Interface edits in a nanobody against an NAD-dependent epimerase/dehydratase family protein

The starting design was a 119-residue nanobody that set all three of its binding loops (CDR1, CDR2 and CDR3) against a mostly helical surface of the target, an NAD-dependent epimerase/dehydratase family protein from Gammaproteobacteria. All structures and outcomes described here were computed, not measured. Residues are numbered sequentially along each chain, not by an antibody scheme.

Target sequence: MRNVALITGACSGIGLATVDSLLASGATVIACDIMSPSNSLSTLWQANGIHFFQLDVENEAAIRATLTQIADEFASIDTLVNCAGISGWGGVSDIDMAQWQKVLSVNLTGSMLMCKYALPVMLAQGHGNIINVASIFGLEACDNNVAYNVSKGGIIQLTRSIAADYASCGIRCNSVAPGLIETAMTKDIALAPQLHEKFISWHLQGRAGRADEVASVIDFLASSAASFVNGQTIAVDGGFSAGRKFAAHPK

Starting design: EVKLVESGGGLVQPGGSLRLSCAASGFKIAILTMGWYRQTPGKQRDLVADIDYVGFAEYGDSVKGRFTISRDNTKNTVYLQMNSLKPEDTAVYYCARNRWISGVKYLYWGQGTQVTVSS

The predicted pose of the binder on its target:
């Protein structure tokens, strides 16, 4: 398996854990994020041979320029992981159009644009794989969350579309659909404690997941062990989407 | 061995057309940015056109609308169609590929082909 891996949203959360997992698996890692890494993270990445490009996934010209440089310098892109994304809330009747457009632009259009410019490299190679980060809310709706739900549902169909169009060319494209994942950012987001406990209880395993638990599934999907997994969305959600408990009330 | 071999130059009257070809060997152009530059005596090489791996082309101001760069990845060849040629287009035309090393862009050149627009 060729080992050049390009990851968006790489400076935090699932993206950062994915950088760590793919590096440990022997990939040459190219990290992209709209934010620059901290000085300590930058030093660590440089020491481990990780390459960084600051990149806004809403900016098509910047994406084209960045991937042109990557293709020229590294001569391959074997794996693309689309981890960049933002949240947003609001129901259909209430949502501000700017917020609707922003969430779709980052989550859906940004992922599509990264695929658009990575695919020609992969097609010239005759192989490649793409892993998109959807959400449990791309599988089932969360109330008051229409732009996010639609964007993550769109990621699932983007995944299927790429598999349908390019599987005969040696391309695999899959998604992960994480449940509630503890990151530094989610620890700072205030929910009422009872609502937070209720959301956790909807996960059959009774806890939030870790970023590295999602990254390990992404790493599997990127590997030759997943060679016949294509066009799929794998929930990494502690059972959230699988069923409901009738006998217990969450604490 | 990496090679770029230009062809198709020659003498042409003003208003005429030429098509330059650049055959690449020792590497595949399919995922690379390729370009054409030209040099008149006593001057530095100037960008005429470049084309990236997705087919997006940029042109020098003096050739926009008259010249068209294209690529054929199956033949590993880059082309420059030059229409409405003017005497100031007289130059040696060079094919080039980008090479990025640690974030710095370098150009690798062919031998060049002479284009003369005159008489």
């Amino acid at each position: 398996m060729r080992n050049v891996a390009l990851i968006t949203g790489a400076c935090s959360g699932i993206g950062l854990a994915t950088v760590d997992s793919l590096l440990a698996s022997g990939a040459t890692v190219i990290a992209c994020d709209i934010m620059s890494p901290s000085n300590s993270l930058s030093t660590l990445w440089q020491a481990n041979g990780i390459h960084f490009f600051q990149l806004d996934v809403e900016n098509e010209a910047a994406i084209r320029a960045t991937l042109t440089q990557i293709a020229d310098e590294f001569a391959s892109i074997d794996t693309l992981v689309n981890c960049a994304g933002i949240s947003g809330w609001g129901g259909v009747s209430d949502i501000d159009m700017a917020q609707w457009q922003k969430v779709l632009s980052v989550n859906l259009t940004g992922s599509m644009l990264m695929c658009k410019y990575a695919l020609p490299v992969m097609l010239a190679q005759g192989h490649g794989n793409i892993i998109n980060v959807a959400s449990i809310f791309g599988l089932e709706a969360c109330d008051n969350n229409v732009a996010y739900n639609v964007s993550k549902g769109g990621i699932i169909q983007l995944t299927r579309s790429i598999a349908a169009d390019y599987a005969s060319c040696g391309i695999r494209c899959n998604s992960v659909a994480p449940g509630l994942i503890e990151t530094a950012m989610t620890k700072d987001i205030a929910l009422a404690p009872q609502l937070h406990e209720k959301f956790i209880s909807w996960h059959l395993q009774g806890r939030a997941g870790r970023a590295d638990e999602v990254a390990s599934v992404i790493d599997f999907l990127a590997s030759s062990a997943a060679s016949f997994v294509n066009g799929q969305t794998i929930a990494v959600d502690g059972g959230f989407s699988a069923g409901r408990k009738f006998a217990a009330h969450p604490k | 061995e990496v090679k770029l071999v230009e062809s198709g130059g020659g003498l042409v009257q003003p208003g005429g057309s030429l098509r330059l070809s650049c055959a690449a060997s020792g590497f595949k152009i399919a995922i690379l940015t390729m370009g054409w530059y030209r040099q008149t005596p006593g001057k530095q090489r100037d960008l005429v056109a470049d084309i990236d791996y997705v087919g997006f082309a940029e042109y020098g101001d003096s050739v926009k609308g008259r010249f068209t760069i294209s690529r054929d990845n199956t033949k590993n060849t880059v082309y420059l169609q030059m229409n409405s040629l003017k005497p100031e287009d007289t130059a040696v035309y060079y094919c080039a590929r980008n090479r990025w090393i640690s974030g710095v862009k370098y150009l690798y050149w062919g031998q060049g082909t002479q284009v003369t627009v005159s008489s």

In the binder's CDR2, Y53 lay against target L67, T68, P120 and V121 and hydrogen-bonded to the backbone of Y117. Its neighbour V54 touched target R64, Y117 and P120, while binder D52 formed a salt bridge with R64 and F56 rested on the same arginine. In CDR1, I31 met target A75 and V121, and T33 made a backbone hydrogen bond to target D72. From CDR3, W100 covered target Q69, D72 and E73.

In round 1, the CDR3 edits W100Y and S102N appeared to leave the binder better at binding the target in the model. Tyrosine covered target Q69, D72 and E73 as tryptophan had, and N102 made a backbone hydrogen bond to E73, which serine had only grazed. Either the new bond or a smaller aromatic suited to this polar patch could have helped. The variant became the baseline, the best design so far and the one edited next.

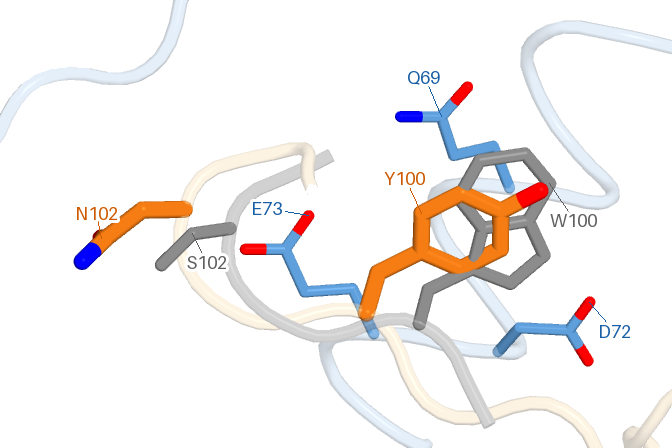
W100Y and S102N beside target Q69, D72 and E73, with old side chains in gray, new ones in orange and target residues in blue. These views use one predicted model apiece and draw its polar contacts as dashes; the text follows the consensus of the predictions, so the two can differ.

The N98I variant of round 2 was predicted to bind about as strongly as the baseline. In CDR3, asparagine had rested against target D72, whereas isoleucine hardly reached it. That contact apparently contributed little at this stage, and the edit was not kept.

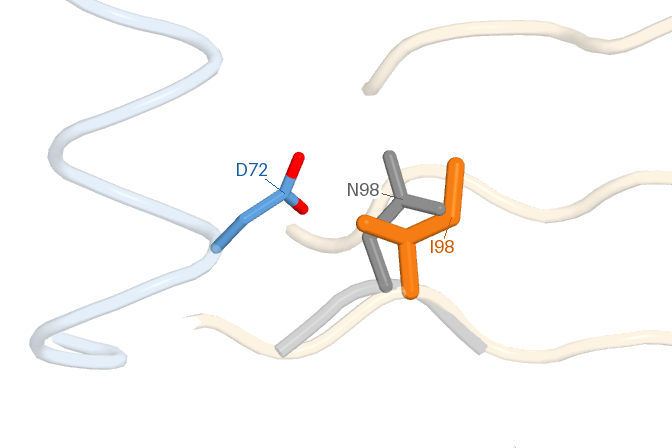
N98I beside target D72.

In round 3, L32R, Y53S and F56N sharply lowered predicted binding. Binder L32, in CDR1, had only brushed target A71 and D72, but Y53 had covered the patch around L67 and V121, and F56 had lain on R64. The variant could not be placed reliably, so its contacts were unknown. Removing both aromatic rings from CDR2 was a plausible cause, though no edit was isolated. The baseline stood.

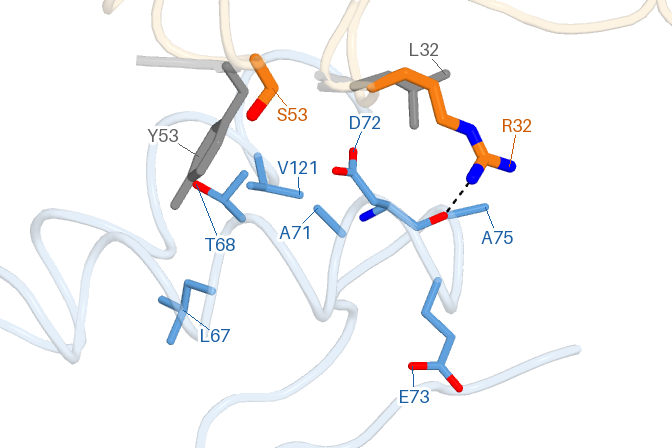
Y53S and L32R with target L67, T68, A71, D72 and V121.

What T33R, Y53M and R99E did in round 4 was greatly reduce modelled binding, and they were discarded. Binder T33 had hydrogen-bonded to target D72 through both backbone and side chain, while R99 in CDR3 had scarcely touched it. No dependable bound structure emerged. Arginine may have been too long to replace threonine, methionine lacked the ring and hydroxyl of Y53, and glutamate could have been repelled by D72.

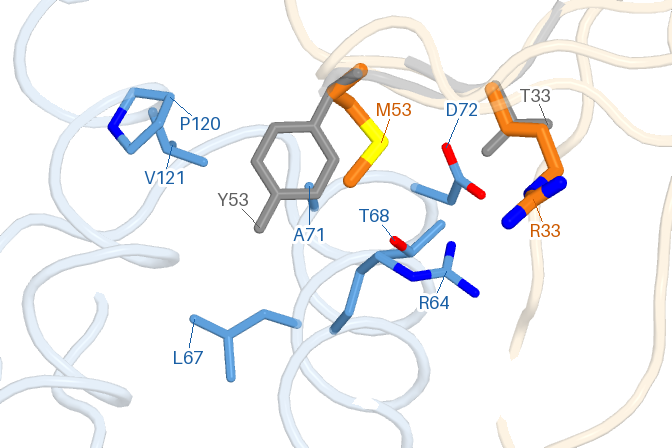
Y53M and T33R overlaid on the earlier design's pose, with target L67, T68, D72, P120 and V121.

In round 5, I31V left the binder no better or worse at binding in the model. Valine touched target A75 and V121 just as isoleucine had, suggesting that this small hydrophobic site did not need the extra carbon. The baseline retained I31.

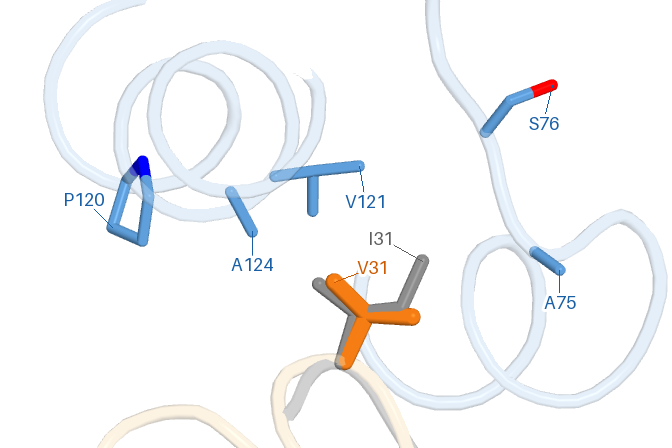
I31V near target A75, V121 and A124.

The Y53H and Y100T variant of round 6 was predicted to bind far less strongly than the baseline and was dropped. One tyrosine had linked hydrophobic packing to a hydrogen bond with target Y117, and the other had spanned target Q69, D72 and E73. The smaller replacements probably could not cover the same surfaces, but their placement was too uncertain to tell.

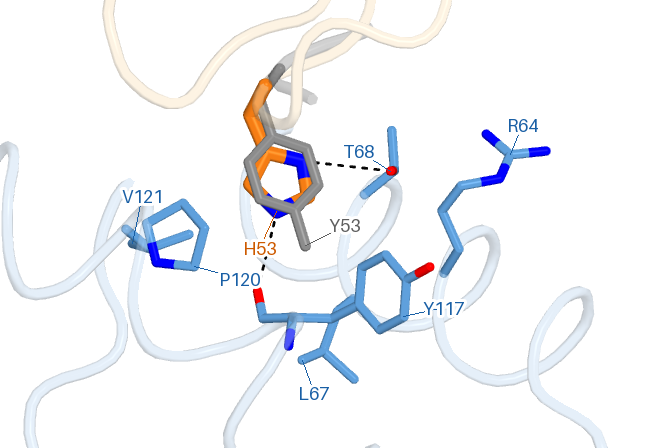
Y53H with target L67, T68, Y117, P120 and V121.

In round 7, L32F raised predicted binding. Where leucine had only skimmed target A71 and D72, phenylalanine settled against D72 and A75. Nearby, binder K28 gained a hydrogen bond to the backbone of target A124, and I31 gained contact with target A71 and A124. The larger ring seemed to fill a gap and help seat CDR1. This variant became the baseline.

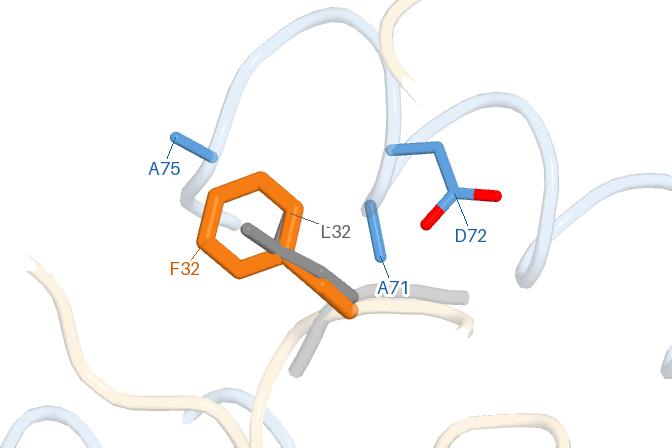
L32F beside target A71, D72 and A75.

The effect of V54D in round 8 was to reduce computed binding severely. Valine had nestled against target R64, Y117 and P120, whereas the aspartate variant had no trustworthy placement. Although an acid might have paired with R64, the result suggested that nonpolar packing mattered more here, and that partly burying a charge was costly. V54 was retained.

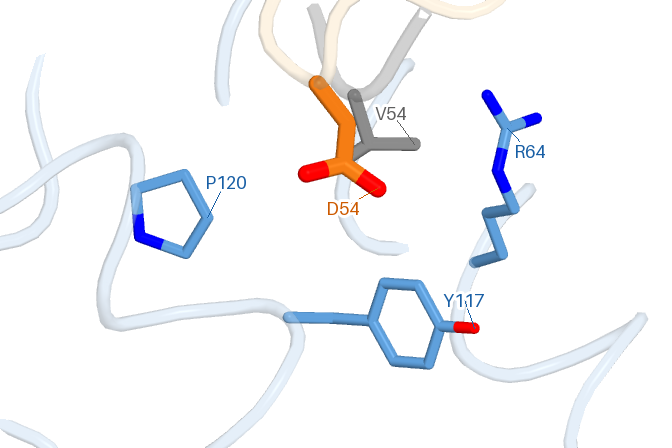
V54D beside target R64, Y117 and P120.

In round 9, F32L, Y53H and Y100W appeared to leave the binder much worse at binding in the model, and none was kept. The new contacts could not be assigned. Two edits restored starting residues, giving up the phenylalanine against target D72 and A75 and the tyrosine over Q69, D72 and E73. Because L32 and W100 had both supported a bound structure earlier, suspicion fell mainly on Y53H, which this variant shared with that of round 6.

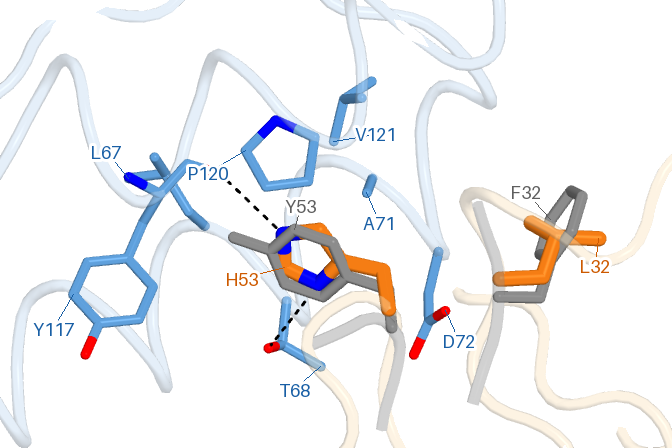
Y53H and F32L with target L67, A71, D72, Y117 and V121.

The K28P, F56Y and N98T variant of round 10 seemed, by prediction, to bind about as strongly as the baseline. Proline lost the hydrogen bond to target A124, tyrosine kept a ring on R64, and threonine touched D72 without the hydrogen bond that N98 had by then acquired. Binder I31 also lost contact with target A71 and A124, and Y53 its packing against Y117. These losses did not explain the level outcome. The baseline was unchanged.

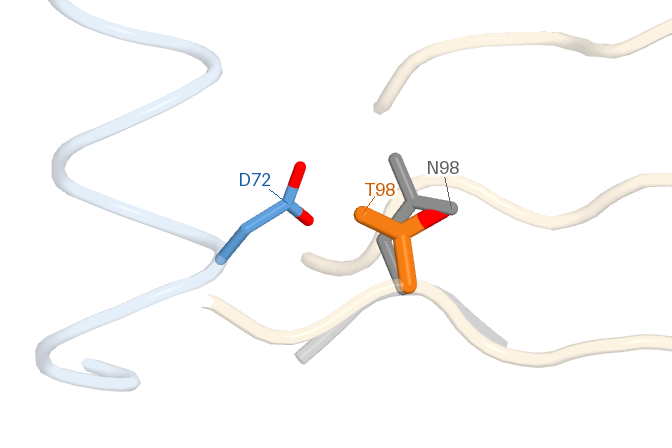
N98T beside target D72.

In round 11, T33R, Y53E and Y100V lowered expected binding steeply and were set aside. They replaced the threonine bonded to target D72, put a charge where Y53 had met L67, P120 and V121, and removed the ring over Q69 and E73. Any of these could have been damaging, and no reliable complex was available to distinguish them.

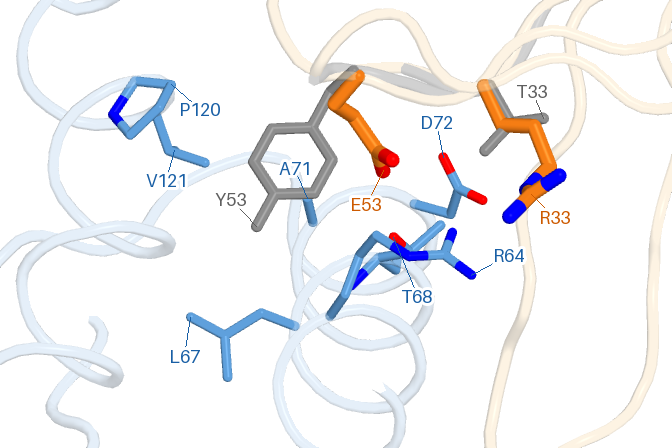
Y53E and T33R overlaid on the earlier design's pose, with target L67, T68, D72, P120 and V121.

What T33K, D52Q and N102V did in round 12 was reduce predicted binding by a wide margin. The old residues had supplied hydrogen bonds to target D72, the salt bridge to R64 and a backbone hydrogen bond to E73, respectively. The new ones could not be located with confidence. As in rounds 4 and 11, a long basic residue at binder position 33 accompanied a large loss despite the acidic partner, but it was never tested alone. The baseline was kept.

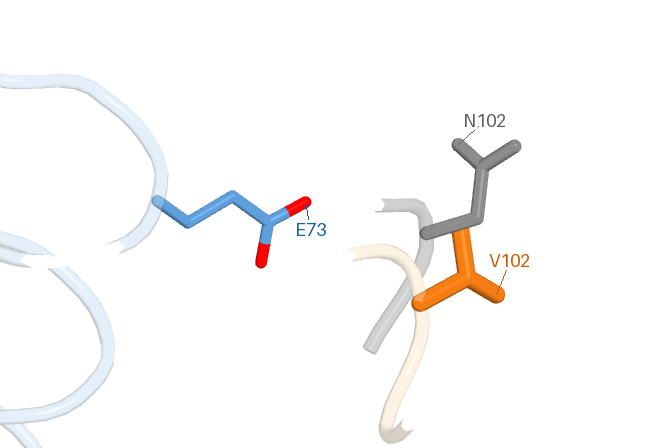
N102V overlaid on the earlier design's pose, beside target E73.

In round 13, I31V, M34L and D52N left the binder better at binding in the model and were carried forward. N52 exchanged the salt bridge with target R64 for a hydrogen bond and packing with T68. V31 touched target A75 and V121 instead of A71, A75 and A124, while position 34 in CDR1 made no lasting target contact before or after. The hydrogen bonds from binder K28 and N102 disappeared. Since I31V had been neutral on an earlier baseline, the neutral amide beside T68 was a plausible source of the gain, though an indirect effect of M34L remained possible.

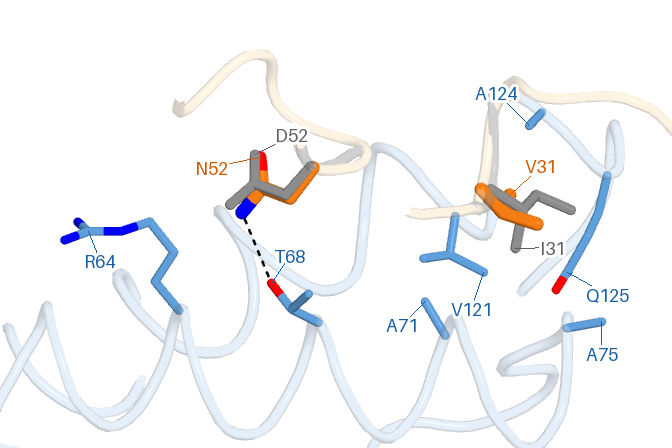
I31V and D52N with target R64, T68, A71, A75, V121 and A124.

The Y53W variant of round 14 was predicted to bind far less strongly than the baseline and was rejected. Tyrosine had fitted among target L67, T68, Y117, P120 and V121, but with tryptophan the binder found no well-defined position. This single edit suggested that an aromatic ring was not enough, perhaps because the indole was too bulky or could not reproduce the hydrogen bond to the Y117 backbone.

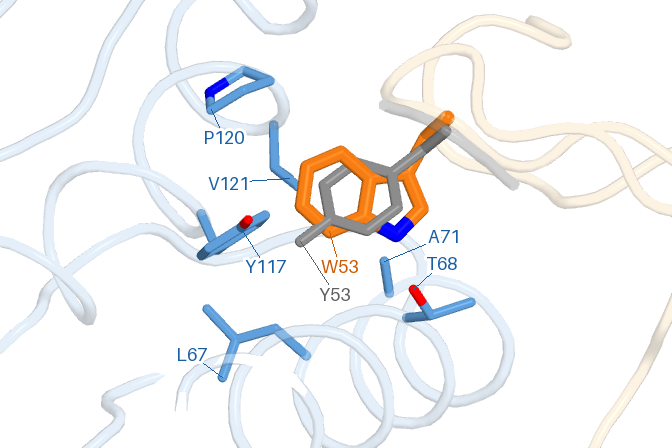
Y53W with target L67, T68, Y117, P120 and V121.

The best design overall came from round 13 and carried I31V, L32F, M34L, D52N, W100Y and S102N. It was predicted to bind far better than the starting design, with a confidently modelled interface.

Final design: EVKLVESGGGLVQPGGSLRLSCAASGFKIAVFTLGWYRQTPGKQRDLVADINYVGFAEYGDSVKGRFTISRDNTKNTVYLQMNSLKPEDTAVYYCARNRYINGVKYLYWGQGTQVTVSS

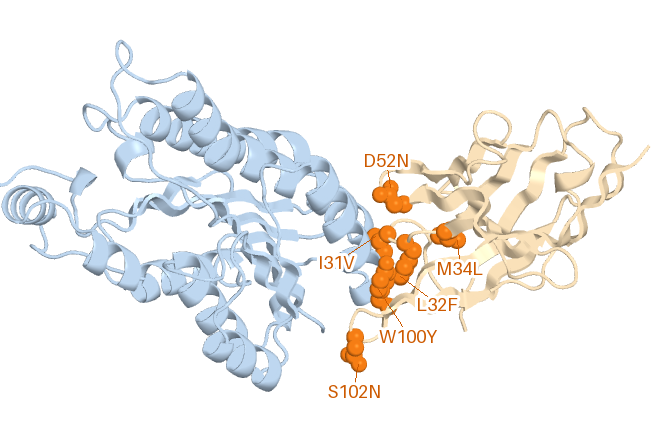
The whole final complex, with the target in pale blue, the binder in pale orange and side chains that differ from the start as orange spheres.

Overall, the predictions favored a binder anchored by tyrosine at 53 and a small nonpolar residue at 54, together covering the patch around target L67, Y117, P120 and V121. Beside them, they favored an aromatic ring at 56 against target R64 and, less certainly, asparagine at 52 against T68. In CDR1, the preferred arrangement had valine or isoleucine at 31, phenylalanine at 32 against target D72 and A75, and threonine at 33 hydrogen-bonded to D72. In CDR3, it had an aromatic at 100, tyrosine in the best design, over target Q69, D72 and E73. Hydrogen bonds from binder positions 28, 98 and 102 appeared dispensable. The predictions argued most directly against tryptophan at 53 and aspartate at 54. On the weaker evidence of combined edits, they also disfavored the other replacements tried for Y53, long basic residues at 33 and small side chains at 100.